Scientist: The target is a gliding motility-associated C-terminal domain-containing protein from Flectobacillus, or possibly one domain of it: MNTFTPNEDGINDFWDLSDITTSFPNASVKLFNRWGNEVFNTNDYASNPFKGIIDDKEVKSSTYYYVIEIRKDWPTLTGYLTVIK

The starting nanobody, numbered sequentially along its chain, is: DVQLQESGGGLVQAGGSLRLSCAASGSKSPILMMGWWRQAPGKEREFVARIVPGEPPLLADSVKGRFTISIDSAENTLALQMNRLKPEDTAVYYCFALESSLYWGQGTQVTVSS

Predicted complex (target, then binder):
């Protein structure tokens, strides 16, 4: 389970997944809100990291469900991402 | 939860060799991948190498040709053979493993004197 605390300055604040994406740059990363709606999706996380912005708006403090697929034949990694402002 | 125990760190002269080991215990599912990161004082963590059992390893450009990574998947034991060490290789080396989550070891100090 991961916690993500972006800085208040709004510059280069993002959920750091370098421990996965350095080795597996094409991992699929998805986030779902508490209602189960997909709100973030990328297969190139290094170029498109989650910065706490959904639909061009900064999110409030909240919890998201993440799904990371590193490879199709591996189990998906799932858990919660907590954004704290 | 997976527990990772590192060993083999120490002090060595430049040009020398060390072999790091990491033993994984407590896994309830197959370990999919293991590897090494390192962190020198005052620097960000740096990827070193990882290996998926049965596949060619991936090594950082800075260590290619000098370091070799291997895994015994039956024993969940990871090794890093470090040859032709340079002072720039001085760091704490952390084992990591992917099972259902990412797990990290406590780190082992490698110091390369000039």

Colleague: The structures and binding effects here may be plausible, but they are predictions, not measurements.

Scientist: What do F96Y and L98P do in the binder's CDR3?

Colleague: This variant is predicted to bind far worse than the start. The binder's Phe96 only grazes target Asp19, while its Leu98 rests against target Trp74 and Leu77. Proline may cost that hydrophobic contact and distort the loop, but the variant has no reliable pose to confirm this.

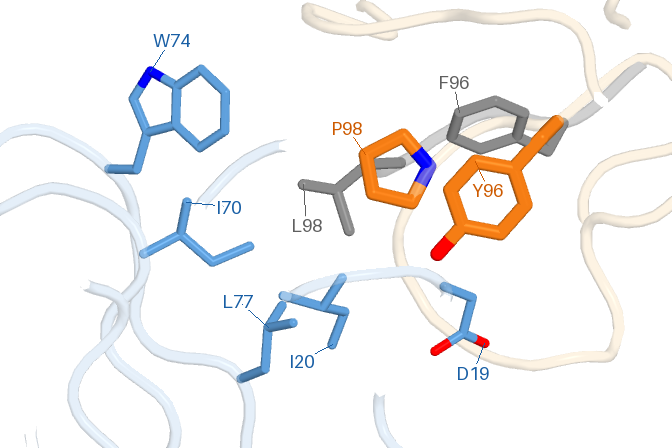
F96Y and L98P overlaid on the earlier pose near target Asp19, Trp74 and Leu77, with old side chains gray, new ones orange and target residues blue. In every panel, a dashed line is a polar contact in that particular model; the text goes by what most predictions agree on, which may be fewer bonds.

Scientist: How about L32F in CDR1 with L58I in CDR2?

Colleague: It ranks far worse, with no dependable placement on the target. Originally, binder Leu32 lies against target Trp74, and binder Leu58 brushes Thr22 and Ser23 in the target's helix. Both replacements are hydrophobic too, so shape may be the problem.

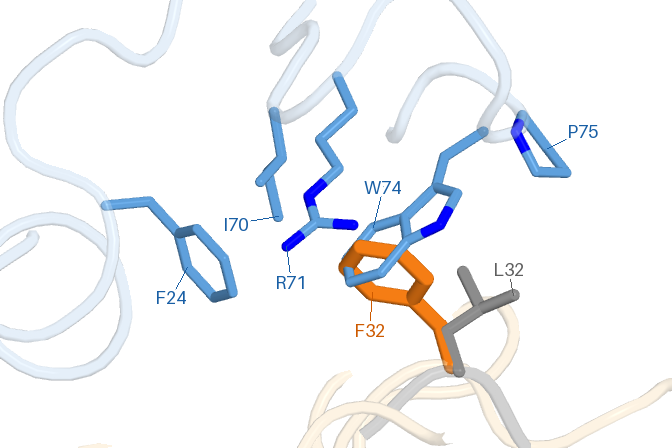
L32F overlaid on the earlier pose beside target Phe24, Trp74 and Pro75.

Scientist: And M33Y in CDR1 with V52L in CDR2?

Colleague: They come out far behind in the prediction. The binder's Met33 and Val52 meet target Phe24 and Trp74, respectively. The new contacts are uncertain, but larger side chains could crowd those aromatic rings.

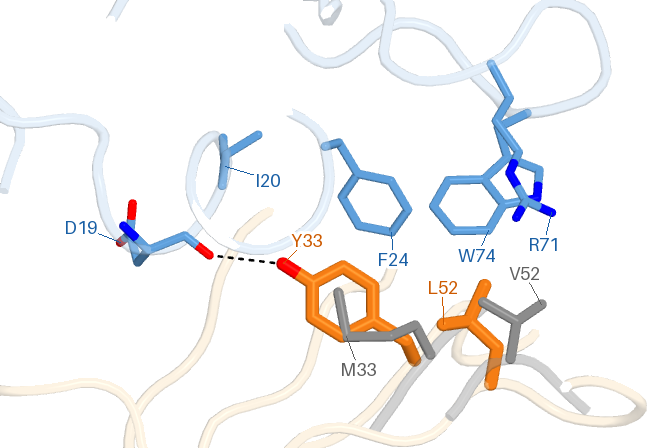
M33Y and V52L with target Phe24, Arg71 and Trp74.

Scientist: What happens with L58E and, in CDR3, E99Y?

Colleague: The pair is computed to be strongly unfavorable, and no clear pose emerges. Binder Leu58 only skims the target's helix, and binder Glu99 has no consistent partner, so the contacts don't explain the loss.

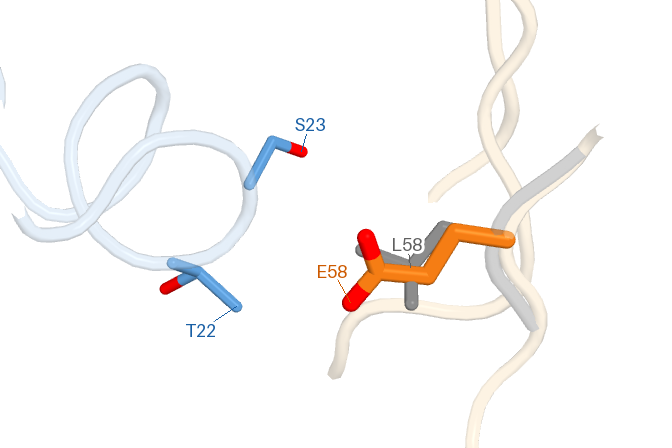
L58E placed on the earlier pose near target Thr22 and Ser23.

Scientist: Suppose CDR3 takes L98D and L102F?

Colleague: That variant is far less likely to bind, by the model, and its placement is unresolved. Aspartate would bring a charge against target Trp74 and Leu77, which is probably costly. Phenylalanine may also fit poorly where binder Leu102 nestles against target Asp19 and Ile20.

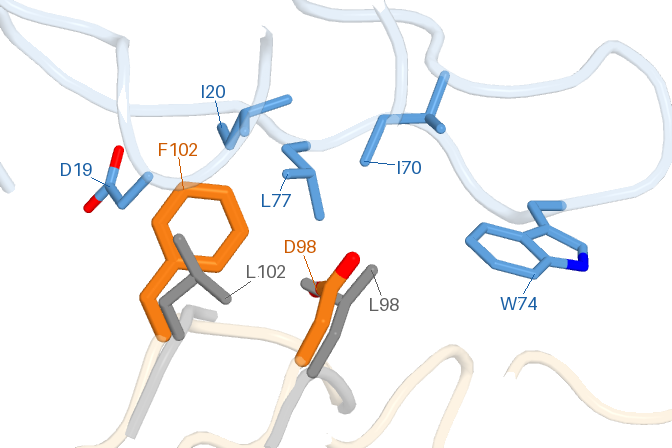
L98D and L102F on the earlier pose, with target Asp19, Ile20, Trp74 and Leu77.

Scientist: How do R50H and E55W fare in CDR2?

Colleague: They fall far behind in the prediction. Binder Arg50 hydrogen-bonds to the backbone of target Ser23 and leans on Ser23 and Phe24, while binder Glu55 forms a salt bridge with target Arg71. The new pose is uncertain, but histidine may not reach as far, and tryptophan cannot supply the negative charge.

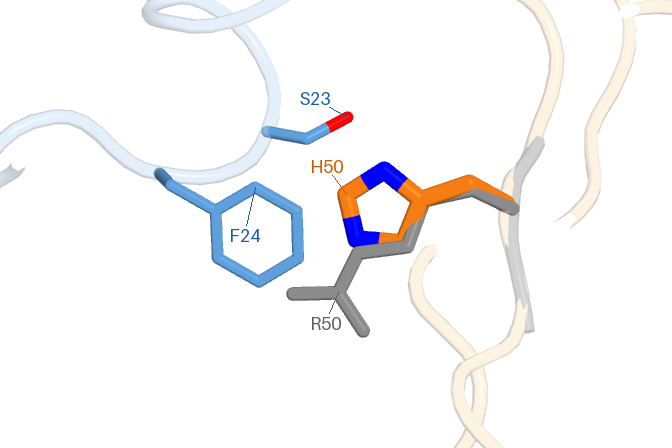
R50H set on the earlier pose beside target Ser23 and Phe24.

Scientist: What about L32V with V52T?

Colleague: It ranks far worse. Both original binder residues touch target Trp74. Valine shortens one and threonine makes the other polar, which plausibly weakens the hydrophobic cover around that ring, though the new geometry is unknown.

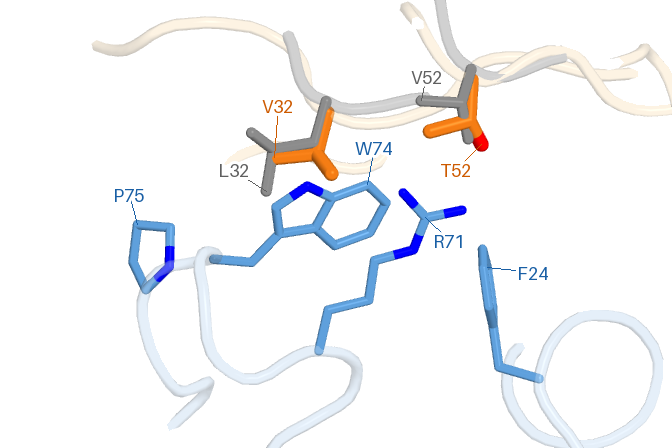
L32V and V52T superimposed on the earlier pose around target Phe24 and Trp74.

Scientist: And L98G with L102R?

Colleague: Predicted binding is far worse, with no trustworthy pose. Glycine removes the side chain that meets target Trp74 and Leu77. Arginine could in principle pair with target Asp19, but it would also put charge beside the target's nonpolar Ile20.

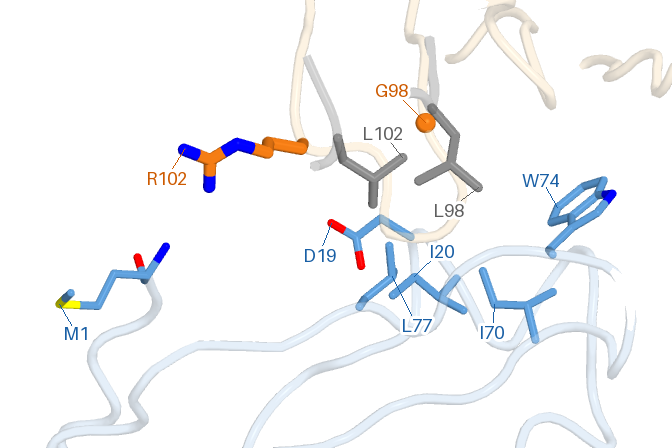
L98G and L102R on the earlier pose, with target Asp19, Ile20, Trp74 and Leu77.

Scientist: What comes of L98I and E99G?

Colleague: This variant ranks worse, and its position is unclear. Isoleucine branches closer to the backbone than leucine and may sit differently against target Trp74 and Leu77. Glycine sacrifices no regular target contact but could loosen the loop.

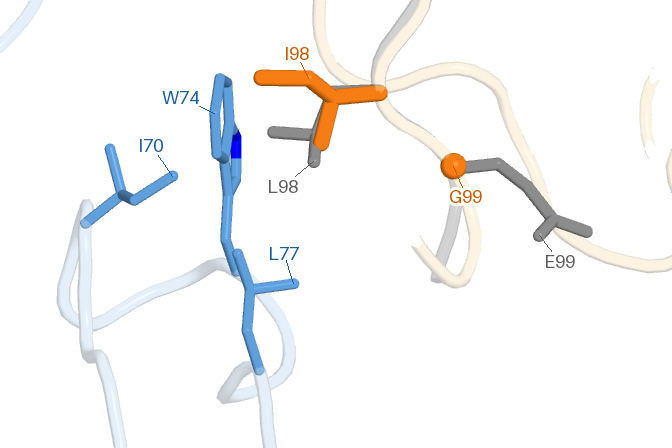
L98I and E99G overlaid on the earlier pose near target Ile70, Trp74 and Leu77.

Scientist: How does V52T do alongside L102W?

Colleague: The combination is computed to be highly unfavorable. Threonine would add a hydroxyl beside target Trp74, and tryptophan may overfill the leucine's space at target Asp19 and Ile20. Without a settled pose, both explanations are tentative.

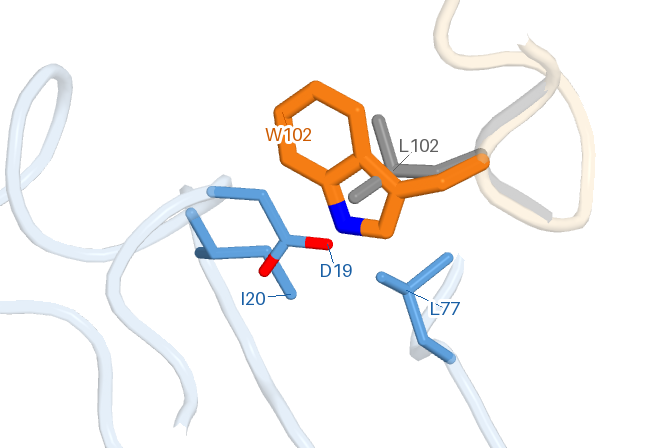
L102W placed on the earlier pose by target Asp19, Ile20 and Leu77.

Scientist: And L32G with L98G?

Colleague: Binding is far less likely, by the model, and no convincing complex emerges. Both binder leucines normally press against target Trp74, so removing their side chains probably leaves that ring poorly covered.

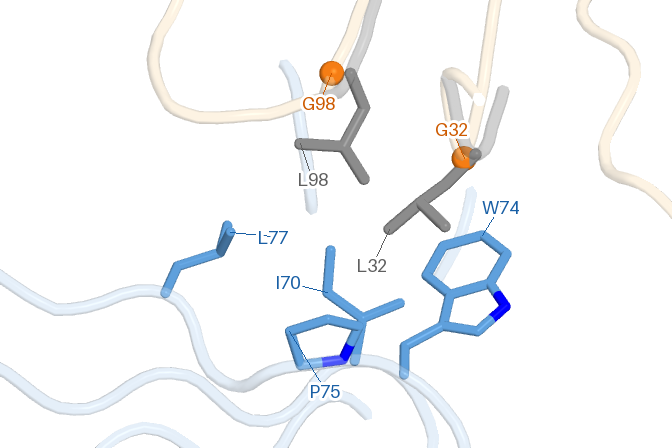
L32G and L98G on the earlier pose around target Ile70, Trp74, Pro75 and Leu77.

Scientist: What do F96I and L102I do?

Colleague: They come out ahead in the prediction, and both carry forward into the best design so far. Binder Ile96 still only grazes target Asp19, and binder Ile102 keeps the contacts with target Asp19 and Ile20. The partners are unchanged, so they don't explain the gain, and neither mutation can be credited alone.

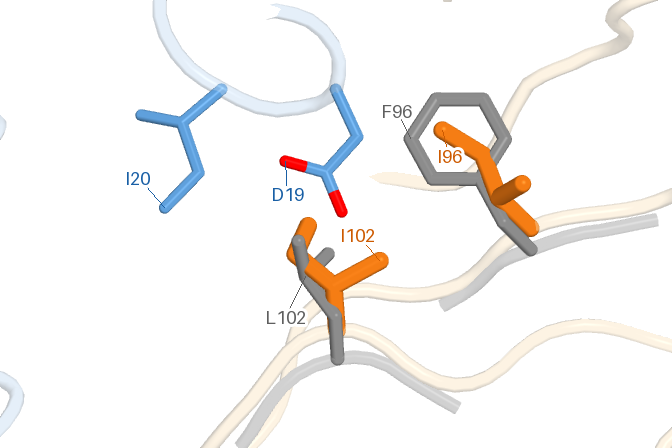
F96I and L102I beside target Asp19 and Ile20.

Scientist: On that background, what about S100D and S101I in CDR3?

Colleague: The variant ranks about the same, so both serines stay. Each skims target Leu77, as does the new Asp100, while binder Ile101 instead brushes target Met1 and Tyr66. Exchanging one faint contact for another probably changes little.

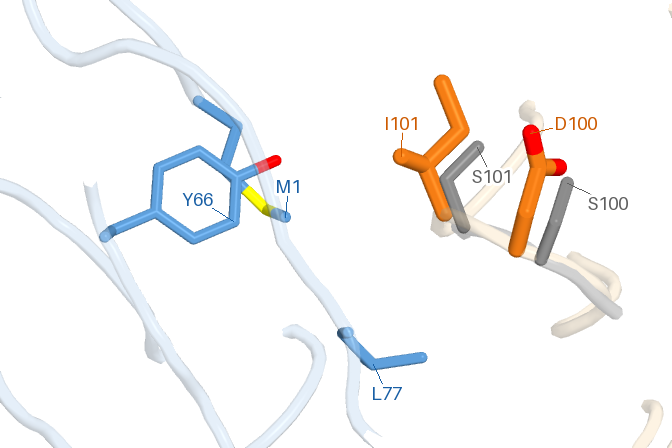
S100D and S101I with target Met1, Tyr66 and Leu77.

Scientist: How about L32I with R50Y?

Colleague: It is predicted to bind far worse than the best design so far, with no reliable placement. Binder Arg50 sits near the like-charged target Arg71, and tyrosine would remove that repulsion. However, its rigid ring may fit badly at target Ser23 and Phe24, or isoleucine may disturb the contact with target Trp74.

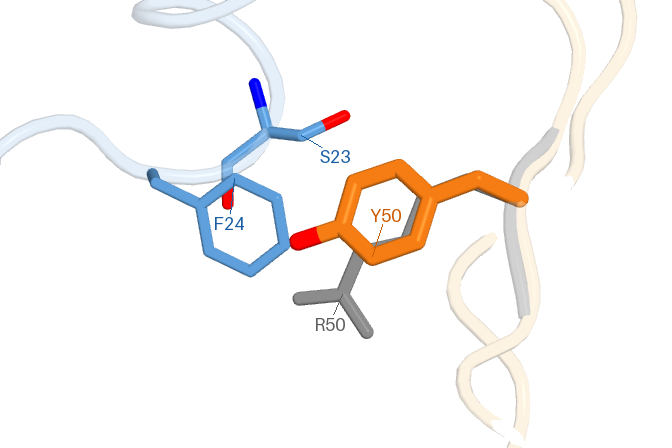
R50Y overlaid on the earlier pose beside target Ser23 and Phe24.

Scientist: And R50T with S101W?

Colleague: This variant ranks far better and becomes the best design so far. Where serine only skims target Leu77, binder Trp101 lies against target Asn2, Trp15, Leu17, Ile20, Tyr66, Ile68 and Leu77. Its broad ring seems well suited to that mostly hydrophobic patch, although binder Leu98 gives up its contact with Leu77. Binder Thr50 loses the arginine's contact with target Phe24 but hydrogen-bonds to Ser23, without placing a positive charge near Arg71. Either mutation, or both, could account for the gain.

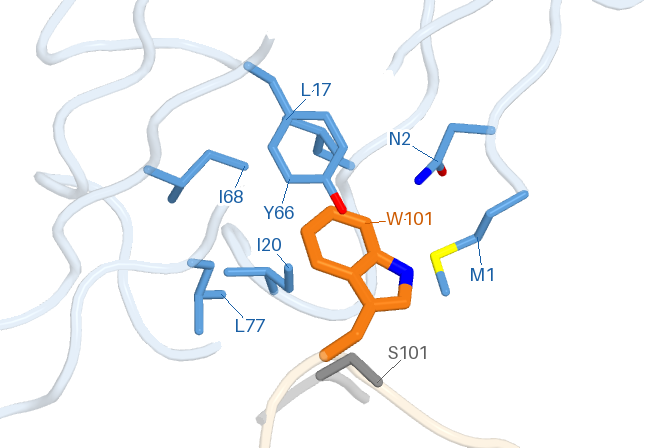
S101W among target Asn2, Leu17, Ile20, Tyr66, Ile68 and Leu77.

Scientist: With those kept, what do L32W and E55I do?

Colleague: They come out far behind in the prediction. Binder Trp32 retains target Trp74 and adds Pro75, but binder Ile55 loses the salt bridge to target Arg71. The pose also shifts: binder Met33 moves from target Phe24 to Trp74, framework Trp37 trades target Ser18 and Asp19 for Phe24, and binder Leu98 regains target Leu77. The new contacts apparently fail to offset the losses.

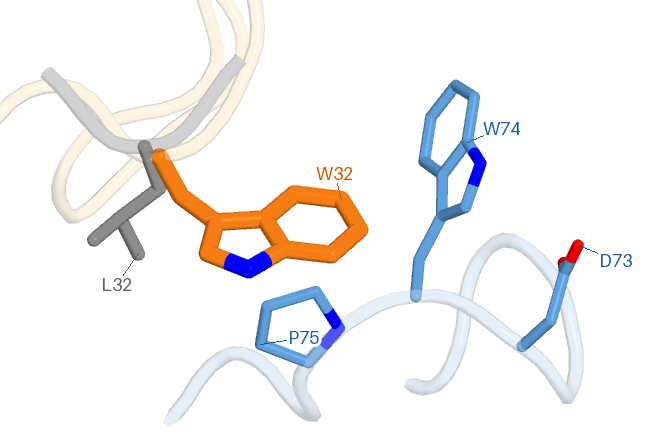
L32W near target Asp73, Trp74 and Pro75, with the old binder laid onto the new pose.

Scientist: What about E55D with S100N?

Colleague: Predicted binding is essentially unchanged, and neither mutation is kept. Binder Asp55 preserves the salt bridge to target Arg71, and binder Asn100 grazes target Leu77 as serine does, while binder Leu98 loses contact with target Ile70. This suggests that charge matters more than length at position 55.

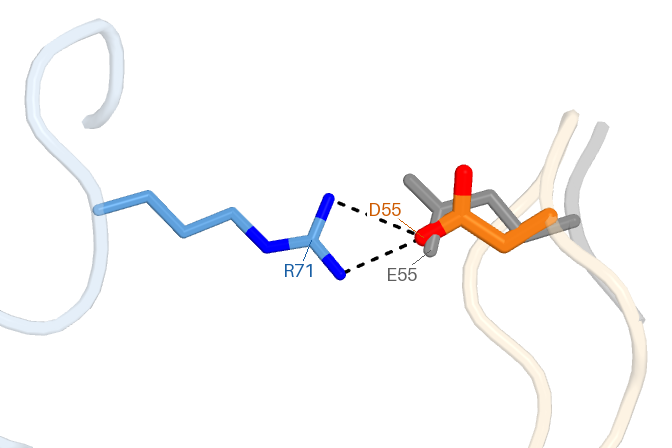
E55D beside target Arg71.

Scientist: Which design is best overall?

Colleague: The one carrying R50T, F96I, S101W and L102I. It ranks far better than the start, and its interface is confidently predicted: DVQLQESGGGLVQAGGSLRLSCAASGSKSPILMMGWWRQAPGKEREFVATIVPGEPPLLADSVKGRFTISIDSAENTLALQMNRLKPEDTAVYYCIALESWIYWGQGTQVTVSS

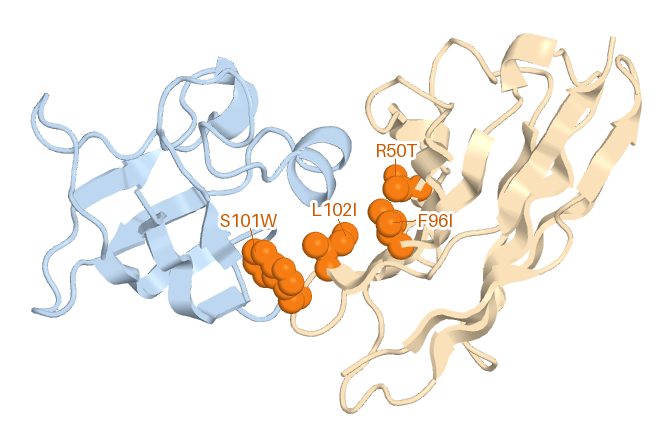
The final complex, with the target pale blue, the binder pale orange and the side chains that differ from the start as orange spheres.

Scientist: So what does this target want from a binder?

Colleague: The predictions favor tryptophan at binder position 101, covering the hydrophobic patch around target Ile20, Tyr66 and Leu77, together with a small hydrogen-bonding threonine at 50 facing target Ser23. They also favor the isoleucine pair at binder positions 96 and 102, and an acidic side chain at 55 opposite target Arg71.

Moderately sized hydrophobic residues, the binder's Leu32, Met33, Val52 and Leu98, cover target Phe24, Ile70 and Trp74. Binder Trp37, Phe47, Leu58 and Trp104 line the target's helix, with Trp104 hydrogen-bonding to target Asp19.

The predictions disfavor variants that reshape or remove the binder's side chains around target Trp74, add polarity there, or put rings at binder positions 50 or 102. Because the mutations come in pairs, these preferences for single positions remain inferences.